Designing a minibinder against a beta-lactamase hydrolase-like protein

Our target is the beta-lactamase hydrolase-like protein phosphatase-like domain-containing protein from an unclassified Oleiphilus.

Target sequence: MDTKKLADNYVVSAQITVDDLDQIAAEGYELLVCNRPDDEAEGQTPFAEIEARAKELGLQVANLPFSGGQLKEEQVLEFASLMRQNLKTFAYCRTGNRCSIIWEESKKLS

Starting minibinder, 93 residues: SSKRFERNLENLVENAIKLLEKKGLENLTPEERELYEKFKRFKEEGYKAFSKEEIEEMLEKFLEFLRRNPALARKHGFDEEEVEDLYEEAKRQ

Predicted starting complex, target first:
């Protein structure tokens, strides 16, 4: 997995596969966040498959997808609410950069 | 595929128009206004009315706009790297 740690309990990642979730769970992550809309690239693992496996492994899952120009205040507010739970969080999109953007924007609200 | 590129480009253009409007049309430089009008023409006339070179120029100019307006870009969820990747993909069409 191609990851970057942004904070003690917040790691961002490029696109993951269903098999990656076993390692994510083994590393003690509690919340999985998806910031990538389905069907952006050929062969992209659908969110539904990631969600299903993550829930089997006991992870809480949040789907907050956005494309450039489409990040909405209500998504930033929902993300901020999730961050207040202080869960060990793994977020993914295409490269991790969208995950960083929503996180930075959420900090502006507090 | 070519259809996926076309769809991704159309989505970018629609969102780019909105971003330029959020800066305020009165606050656009002449170059930015020209870019805005070109995006509006793209939305009205469609992908097939534009040459490869016109598409490359639009994307290059929009990338420059994002780099000059980083706070606005980030507030609305634009990632410069994703626009740059689409620009590079346009060159391969």
């Amino acid at each position: 997995m191609d990851t970057k740690k942004l904070a003690d309990n917040y790691v961002v990642s490029a696109q993951i596969t269903v098999d990656d979730l076993d390692q994510i769970a083994a590393e003690g992550y509690e919340l999985l966040v998806c910031n990538r809309p389905d069907d952006e690239a050929e062969g992209q693992t659908p969110f539904a498959e990631i969600e299903a496996r993550a829930k089997e492994l006991g992870l809480q899952v949040a789907n907050l997808p956005f494309s450039g120009g489409q990040l909405k205040e209500e998504q930033v507010l929902e993300f901020a609410s999730l961050m207040r739970q202080n869960l060990k969080t793994f977020a993914y999109c295409r490269t991790g950069n969208r995950c960083s953007i929503i996180w930075e924007e959420s900090k502006k609200l507090s | 595929s070519s259809k996926r590129f076309e769809r991704n480009l159309e989505n970018l253009v629609e969102n780019a128009i909105k971003l330029l409007e959020k800066k305020g049309l009165e606050n656009l430089t002449p170059e930015e206004r020209e870019l805005y009008e070109k995006f509006k023409r793209f939305k009205e006339e469609g992908y097939k009315a534009f040459s490869k070179e016109e598409i490359e120029e639009m994307l290059e100019k929009f990338l420059e706009f994002l780099r000059r307006n980083p706070a606005l870009a980030r507030k609305h969820g634009f990632d410069e790297e994703e626009v740059e990747d689409l620009y590079e993909e346009a060159k391969r069409q």

Every structure here, and every gain, loss or lack of change, is a computed estimate rather than a measurement.

We begin with S1N and K75R. At the binder's tip, S1 grazes the target's E42, while K75, in helix 4, brushes the target's L71 and E105. The pair is predicted to be very harmful. The binder can no longer be placed reliably, which such faint contacts do not explain. The starting sequence remains our working design.

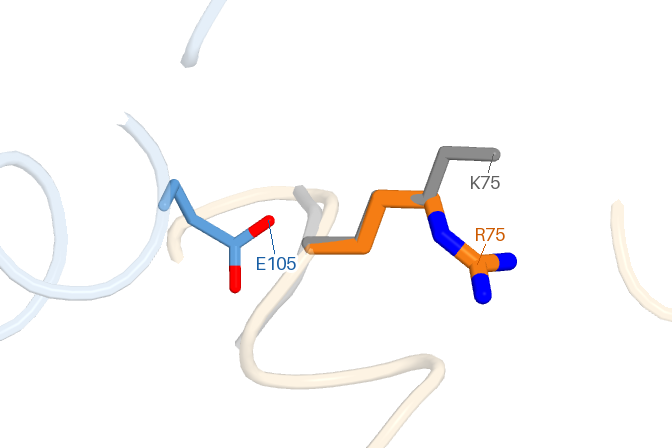
K75R near target E105, with the variant laid onto the earlier pose, the old side chain in gray, the new in orange and the target in blue. Only one of the repeated predictions is pictured each time, with dashes for its possible hydrogen bonds; some don't hold up in repeat predictions, and the text doesn't count them.

Trial 2 makes E14A and N15G in helix 1. E14 has no lasting contact, whereas N15 hydrogen-bonds to the backbone of target G68 and rests against G69 and Q70. The variant scores above the start and becomes the working design. Both new residues touch that target loop only lightly, and the pose shifts. The backbone of binder N11 now bonds to target Q70, and binder R4 settles against target D39 and E42, although binder R4 and H76 give up some bonds to the target's backbone. Perhaps smaller residues let the helix sit more comfortably against the loop.

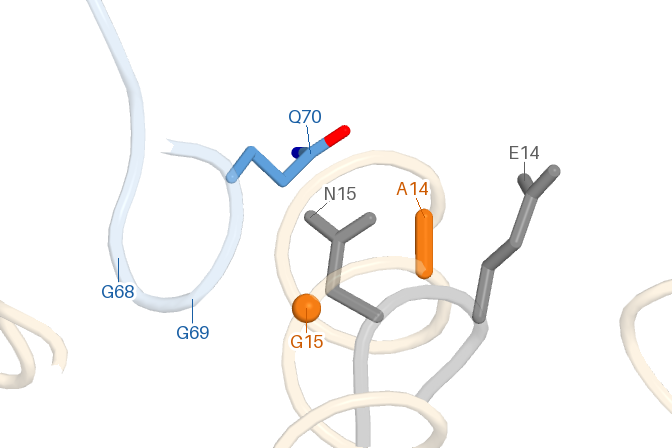
N15G and E14A beside target G68, G69 and Q70.

Trial 3 combines G15Y with E81V. G15 skims the target's G68 to Q70 loop, and E81, in helix 5, leans on target R94. The result is a large predicted loss, with no dependable pose. A tyrosine ring may not fit where glycine sits, though removing an acid beside an arginine could also matter.

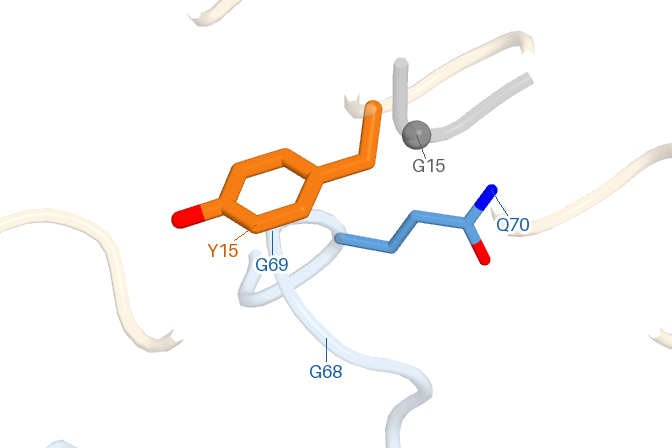
G15Y beside target G68, G69 and Q70.

In trial 4 we have R4T, R74E and G77A. R4, in helix 1, lies across target D39, A41 and E42 and forms a salt bridge with D39. Binder R74 grazes target N97 and I101, and binder G77 grazes target G68, R98 and I101. The calculation strongly disfavors this set. T4 hydrogen-bonds to target E42 and A77 meets target I101, but the arginine's broad contact and salt bridge are gone, plausibly a poor trade on so acidic a loop.

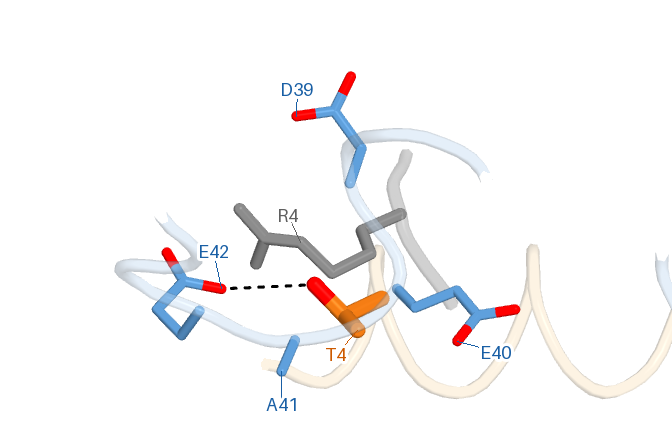
R4T with target D39, E40, A41 and E42.

Trial 5 pairs R7N with G15Y. R7, in helix 1, holds target D39 through packing, a salt bridge and a bond to its backbone, while G15 sits lightly on the target's glycine loop. This variant scores far below the working design, and its placement is uncertain. Tyrosine is the factor shared with trial 3, so crowding is a reasonable suspect, possibly compounded by losing R7.

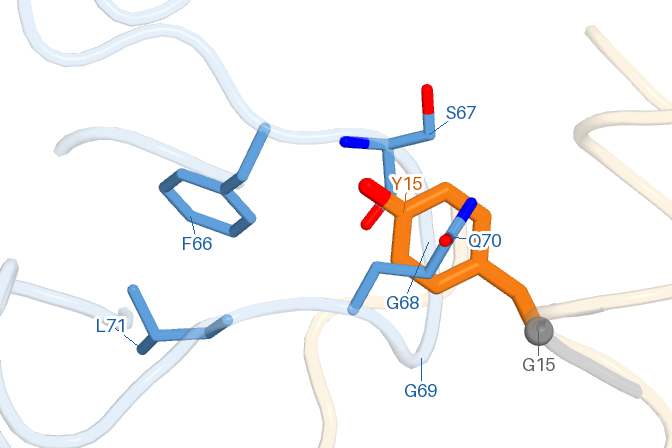
G15Y, laid onto the earlier pose, with target residues F66 through L71.

Trial 6 brings aromatic rings to helix 1 with N11W and K18F. N11 bonds through its backbone to target Q70, and K18 just reaches target G69 and Q70. The edits are predicted to be harmless but bring no gain, so the working design stays. W11 rests on target P37, F18 on target G69, and the backbone of binder A14 takes over the bond to Q70. The exchanges seem to balance.

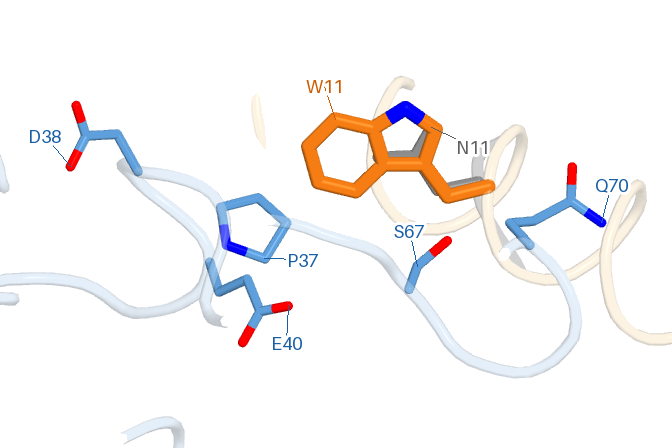
N11W among target P37, D38, E40, S67 and Q70.

For trial 7 the edits are N11Y and R74A. N11 has its backbone bond to target Q70, and R74, in helix 4, faintly touches target N97 and I101. Here we see a large predicted loss. Yet Y11 keeps the bond and A74 still grazes I101, so the contacts offer little explanation.

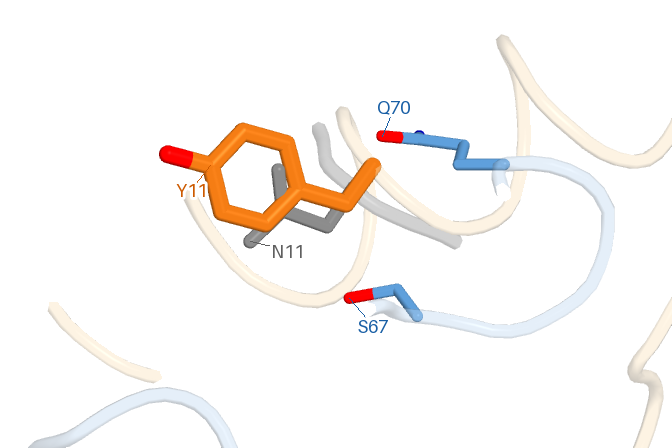
N11Y beside target S67 and Q70.

Trial 8 makes R4Y, G77Y and F78L. R4 has its salt bridge to target D39. In the binder loop after helix 4, G77 makes only glancing contacts and F78 covers target G68 and G69. The combination is strongly disfavored by the calculation. Y4 spreads over target D39 to E42, and Y77 gains a backbone bond with target G69 and contact with I101, but L78 rests only on target G68. Neither binder position 4 nor R7 now forms a salt bridge with D39, and the added packing may not repay that.

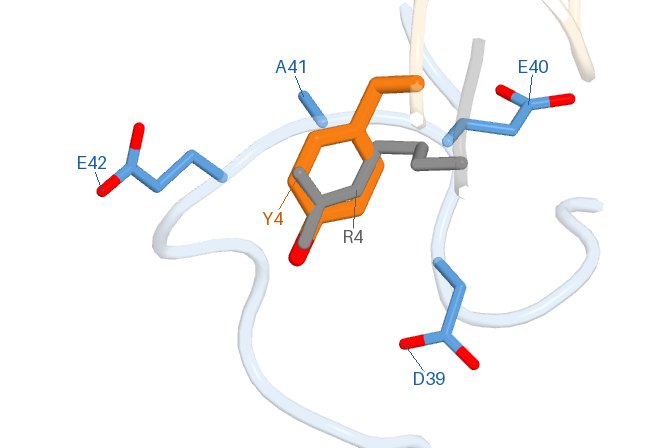
R4Y with target D39, E40, A41 and E42.

Trial 9 tries G15E and K75T. G15 lies by the target's glycine loop, and K75 sits near the like charge of target K108. The pair is predicted to be very harmful, and no reliable pose emerges. Removing a repulsion would ordinarily help, so suspicion falls on the larger residue at 15, although trial 1 also changed K75 and lost its pose.

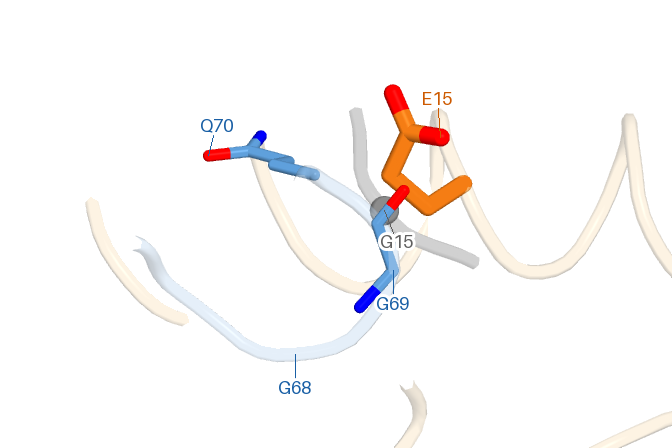
G15E beside target G68, G69 and Q70.

Trial 10 makes R74K and E82L. R74 brushes target N97 and I101. E82, in helix 5, rests on target R94 and forms a salt bridge with R98, but it also lies near the target's acidic E40. We get a predicted gain, and both edits enter the working design. K74 lies against target N97 and bonds to it through its own backbone. L82 nestles against target E40 and R94, and binder N8 gains a bond to the backbone of target D39. Relieving the acid-to-acid repulsion may outweigh the salt bridges lost at binder positions 82 and 85, though K74 could equally contribute.

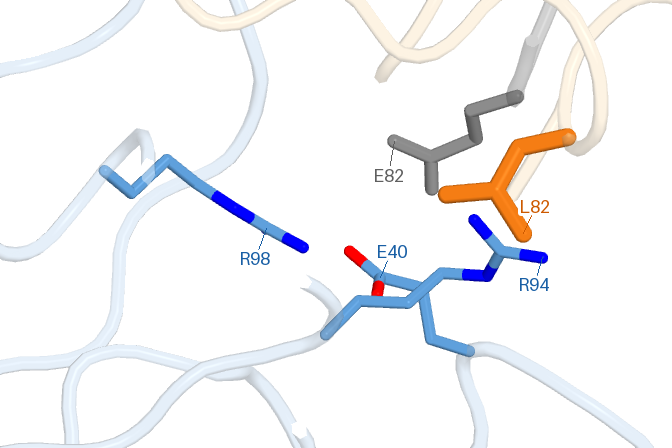
E82L among target E40, R94 and R98.

In trial 11 the edits are N8R, K18R and P70K. N8, in helix 1, hydrogen-bonds to the backbone of target D39 and E40, K18 grazes target G69, and the binder's P70, in helix 4, has no stable contact. The variant scores below the working design. R18 lies more fully on G69 and K70 stays clear of the target, while R8 keeps only the bond to E40. A short amide may match this stretch of backbone better than a long arginine.

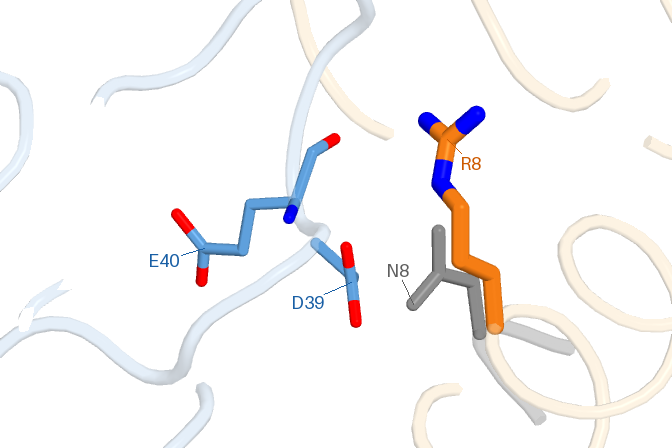
N8R beside target D39 and E40.

Trial 12 changes helix 1 with R4H, N11M and K18Y. R4 pairs with target D39, N11 bonds to target Q70, and K18 skims target G69. A large predicted loss follows. H4 touches the acidic loop without a salt bridge, M11 loses the bond to Q70, and Y18 rests on G69. Binder R7 also loses its salt bridge to target D39, and binder N8 its bond there, so a disturbed polar network is a likely cause.

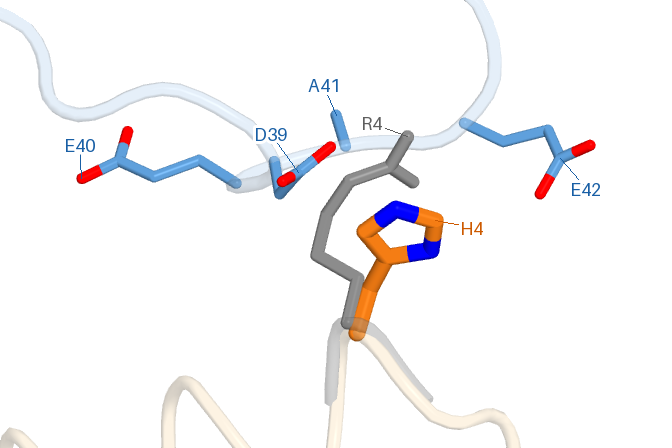
R4H with target D39 through E42, the old binder laid onto the new pose.

Trial 13 combines G15L and K74T. G15 lightly meets target G68 to Q70, and K74 both touches and bonds to target N97. The calculation disfavors this heavily and finds no convincing placement. Aromatic, acidic and now aliphatic replacements for the glycine have all accompanied a lost pose, which points toward size, although each came with another edit.

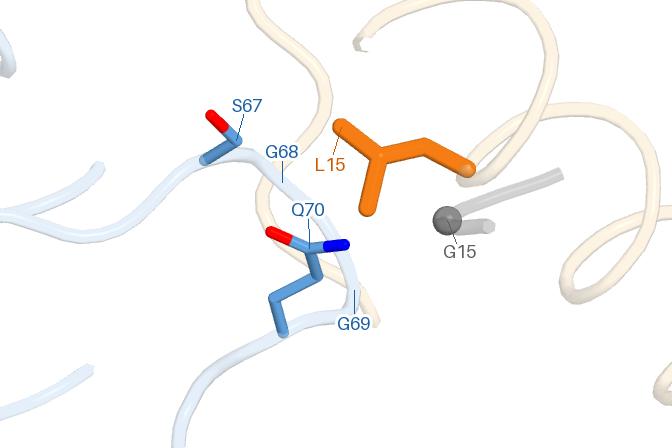
G15L with target S67, G68, G69 and Q70.

Trial 14 makes N11D, K74I and L82H. N11 and K74 bond through their backbones to target Q70 and N97 respectively, and L82 sits against target E40 and R94. The set is predicted to be helpful and becomes the working design. D11 and I74 keep those backbone bonds, while H82 touches its neighbors only lightly. Binder D85 recovers its salt bridge to target R94, and binder R4 gains contact with target A41 and a bond to the backbone of E40. The benefit may lie in these indirect adjustments, and we cannot assign it to one edit.

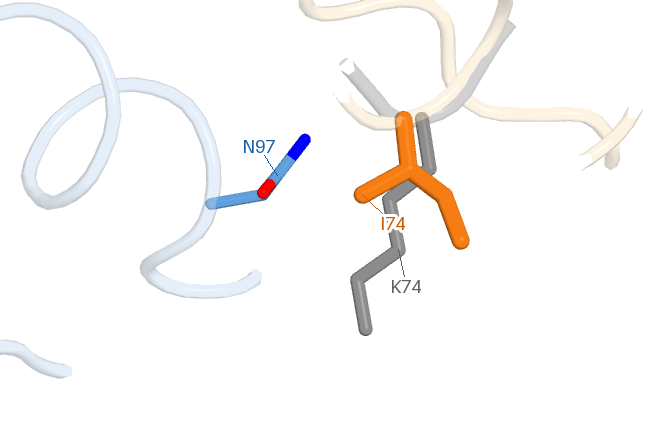
K74I beside target N97.

Trial 15 pairs H76L with H82D. H76, in helix 4, shares a backbone-to-backbone bond with target G69, and H82 grazes target E40 and R94. This scores far below the working design. L76 keeps its bond and D82 forms salt bridges with target R94 and R98, but binder R4, N8 and I74 lose hydrogen bonds to target E40, D39 and N97 respectively. Attractive local contacts may be coming at a cost elsewhere.

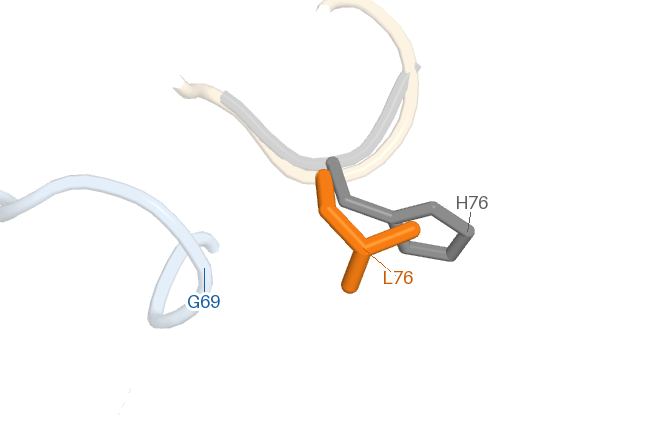
H76L beside target G69, the old binder laid onto the new pose.

Trial 16 applies N8R and K18R to the current working design, where N8 bonds to the backbone of target D39 and E40 and K18 brushes target G69. The pair is predicted to be very harmful. R18 gains a bond to the backbone of G69, but R8 merely lies against the acidic loop, and binder R4 loses much of its contact there. Arginine at 8 may be disturbing its neighbor as well as giving up the asparagine's bonds.

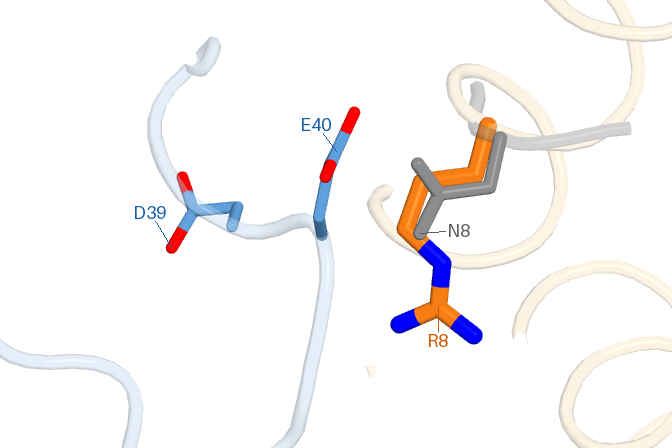
N8R with target D39 and E40.

Trial 17 takes N8R and K18R together with H82D. N8 and K18 start from the same contacts, and H82 lightly touches target E40 and R94. The outcome is a predicted loss, though a milder one than in trial 16. R8 bonds to the backbone of target E40, R18 only skims the glycine loop, and D82 pairs with target R94 and R98 despite lying near E40. Aspartate seems to soften the damage in this setting, perhaps through those salt bridges.

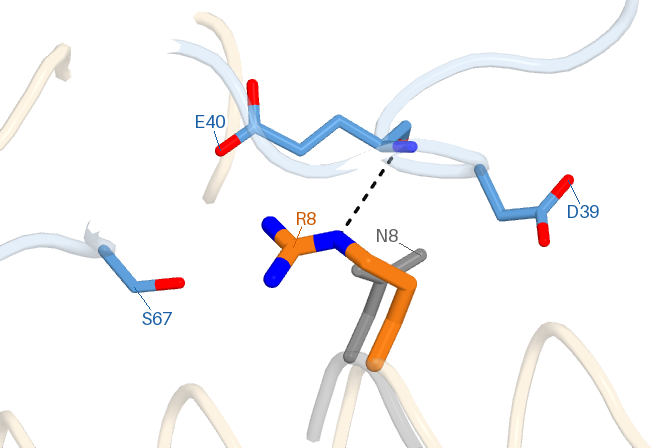
N8R with target D39, E40 and S67.

Trial 18 makes E10K and H76L. E10, in helix 1, has no persistent contact, and H76 has its backbone bond with target G69. The variant scores about level with the working design, which stays as it is. K10 remains out of contact, while L76 keeps the bond and rests on G69, as we might expect when a bond needs no particular side chain. This suggests that the loss in trial 15 involves H82D, alone or in combination with leucine.

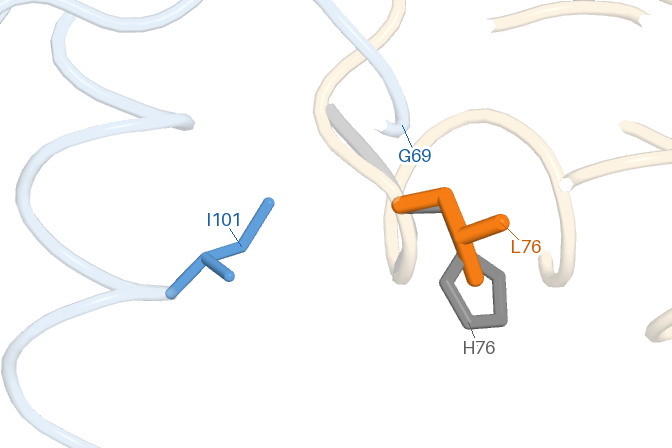
H76L with target G69 and I101.

The best design overall is the one from trial 14. It carries N11D, E14A, N15G, R74I and E82H relative to the start, scores far above it, and has a confidently predicted interface.

Final sequence: SSKRFERNLEDLVAGAIKLLEKKGLENLTPEERELYEKFKRFKEEGYKAFSKEEIEEMLEKFLEFLRRNPALAIKHGFDEEHVEDLYEEAKRQ

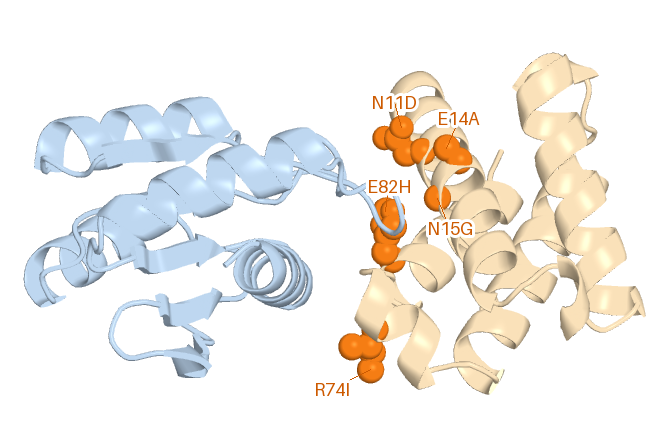
The final complex, with the target in pale blue, the binder in pale orange and the side chains that differ from the start as orange spheres.

So what does this target want? At its acidic loop, D39 to E42, the predictions favor arginines at binder positions 4 and 7, for reach and positive charge, and asparagine at 8 to bond with the backbone. Every variant replacing one of these scores lower, though always with other edits present.

At the target's G68 to Q70 loop, they favor small binder residues at 14 and 15, especially glycine at 15, with binder F78 lying over the target's glycines. Binder positions 11 and 76 bond to this loop through their backbones and allow some variety. Binder position 74 likewise uses its backbone to reach target N97, with lysine and isoleucine appearing in predicted gains, and glutamate, alanine and threonine in losses.

Around target R94, the favored design presents the acids D79, E81 and D85. Binder position 82 sits between target charges of both signs, and the gains there come with leucine or histidine, while aspartate depends on its setting. Above all, the predictions favor avoiding bulk at binder position 15, and avoiding new contacts that come at the expense of the polar network on the target's acidic loop.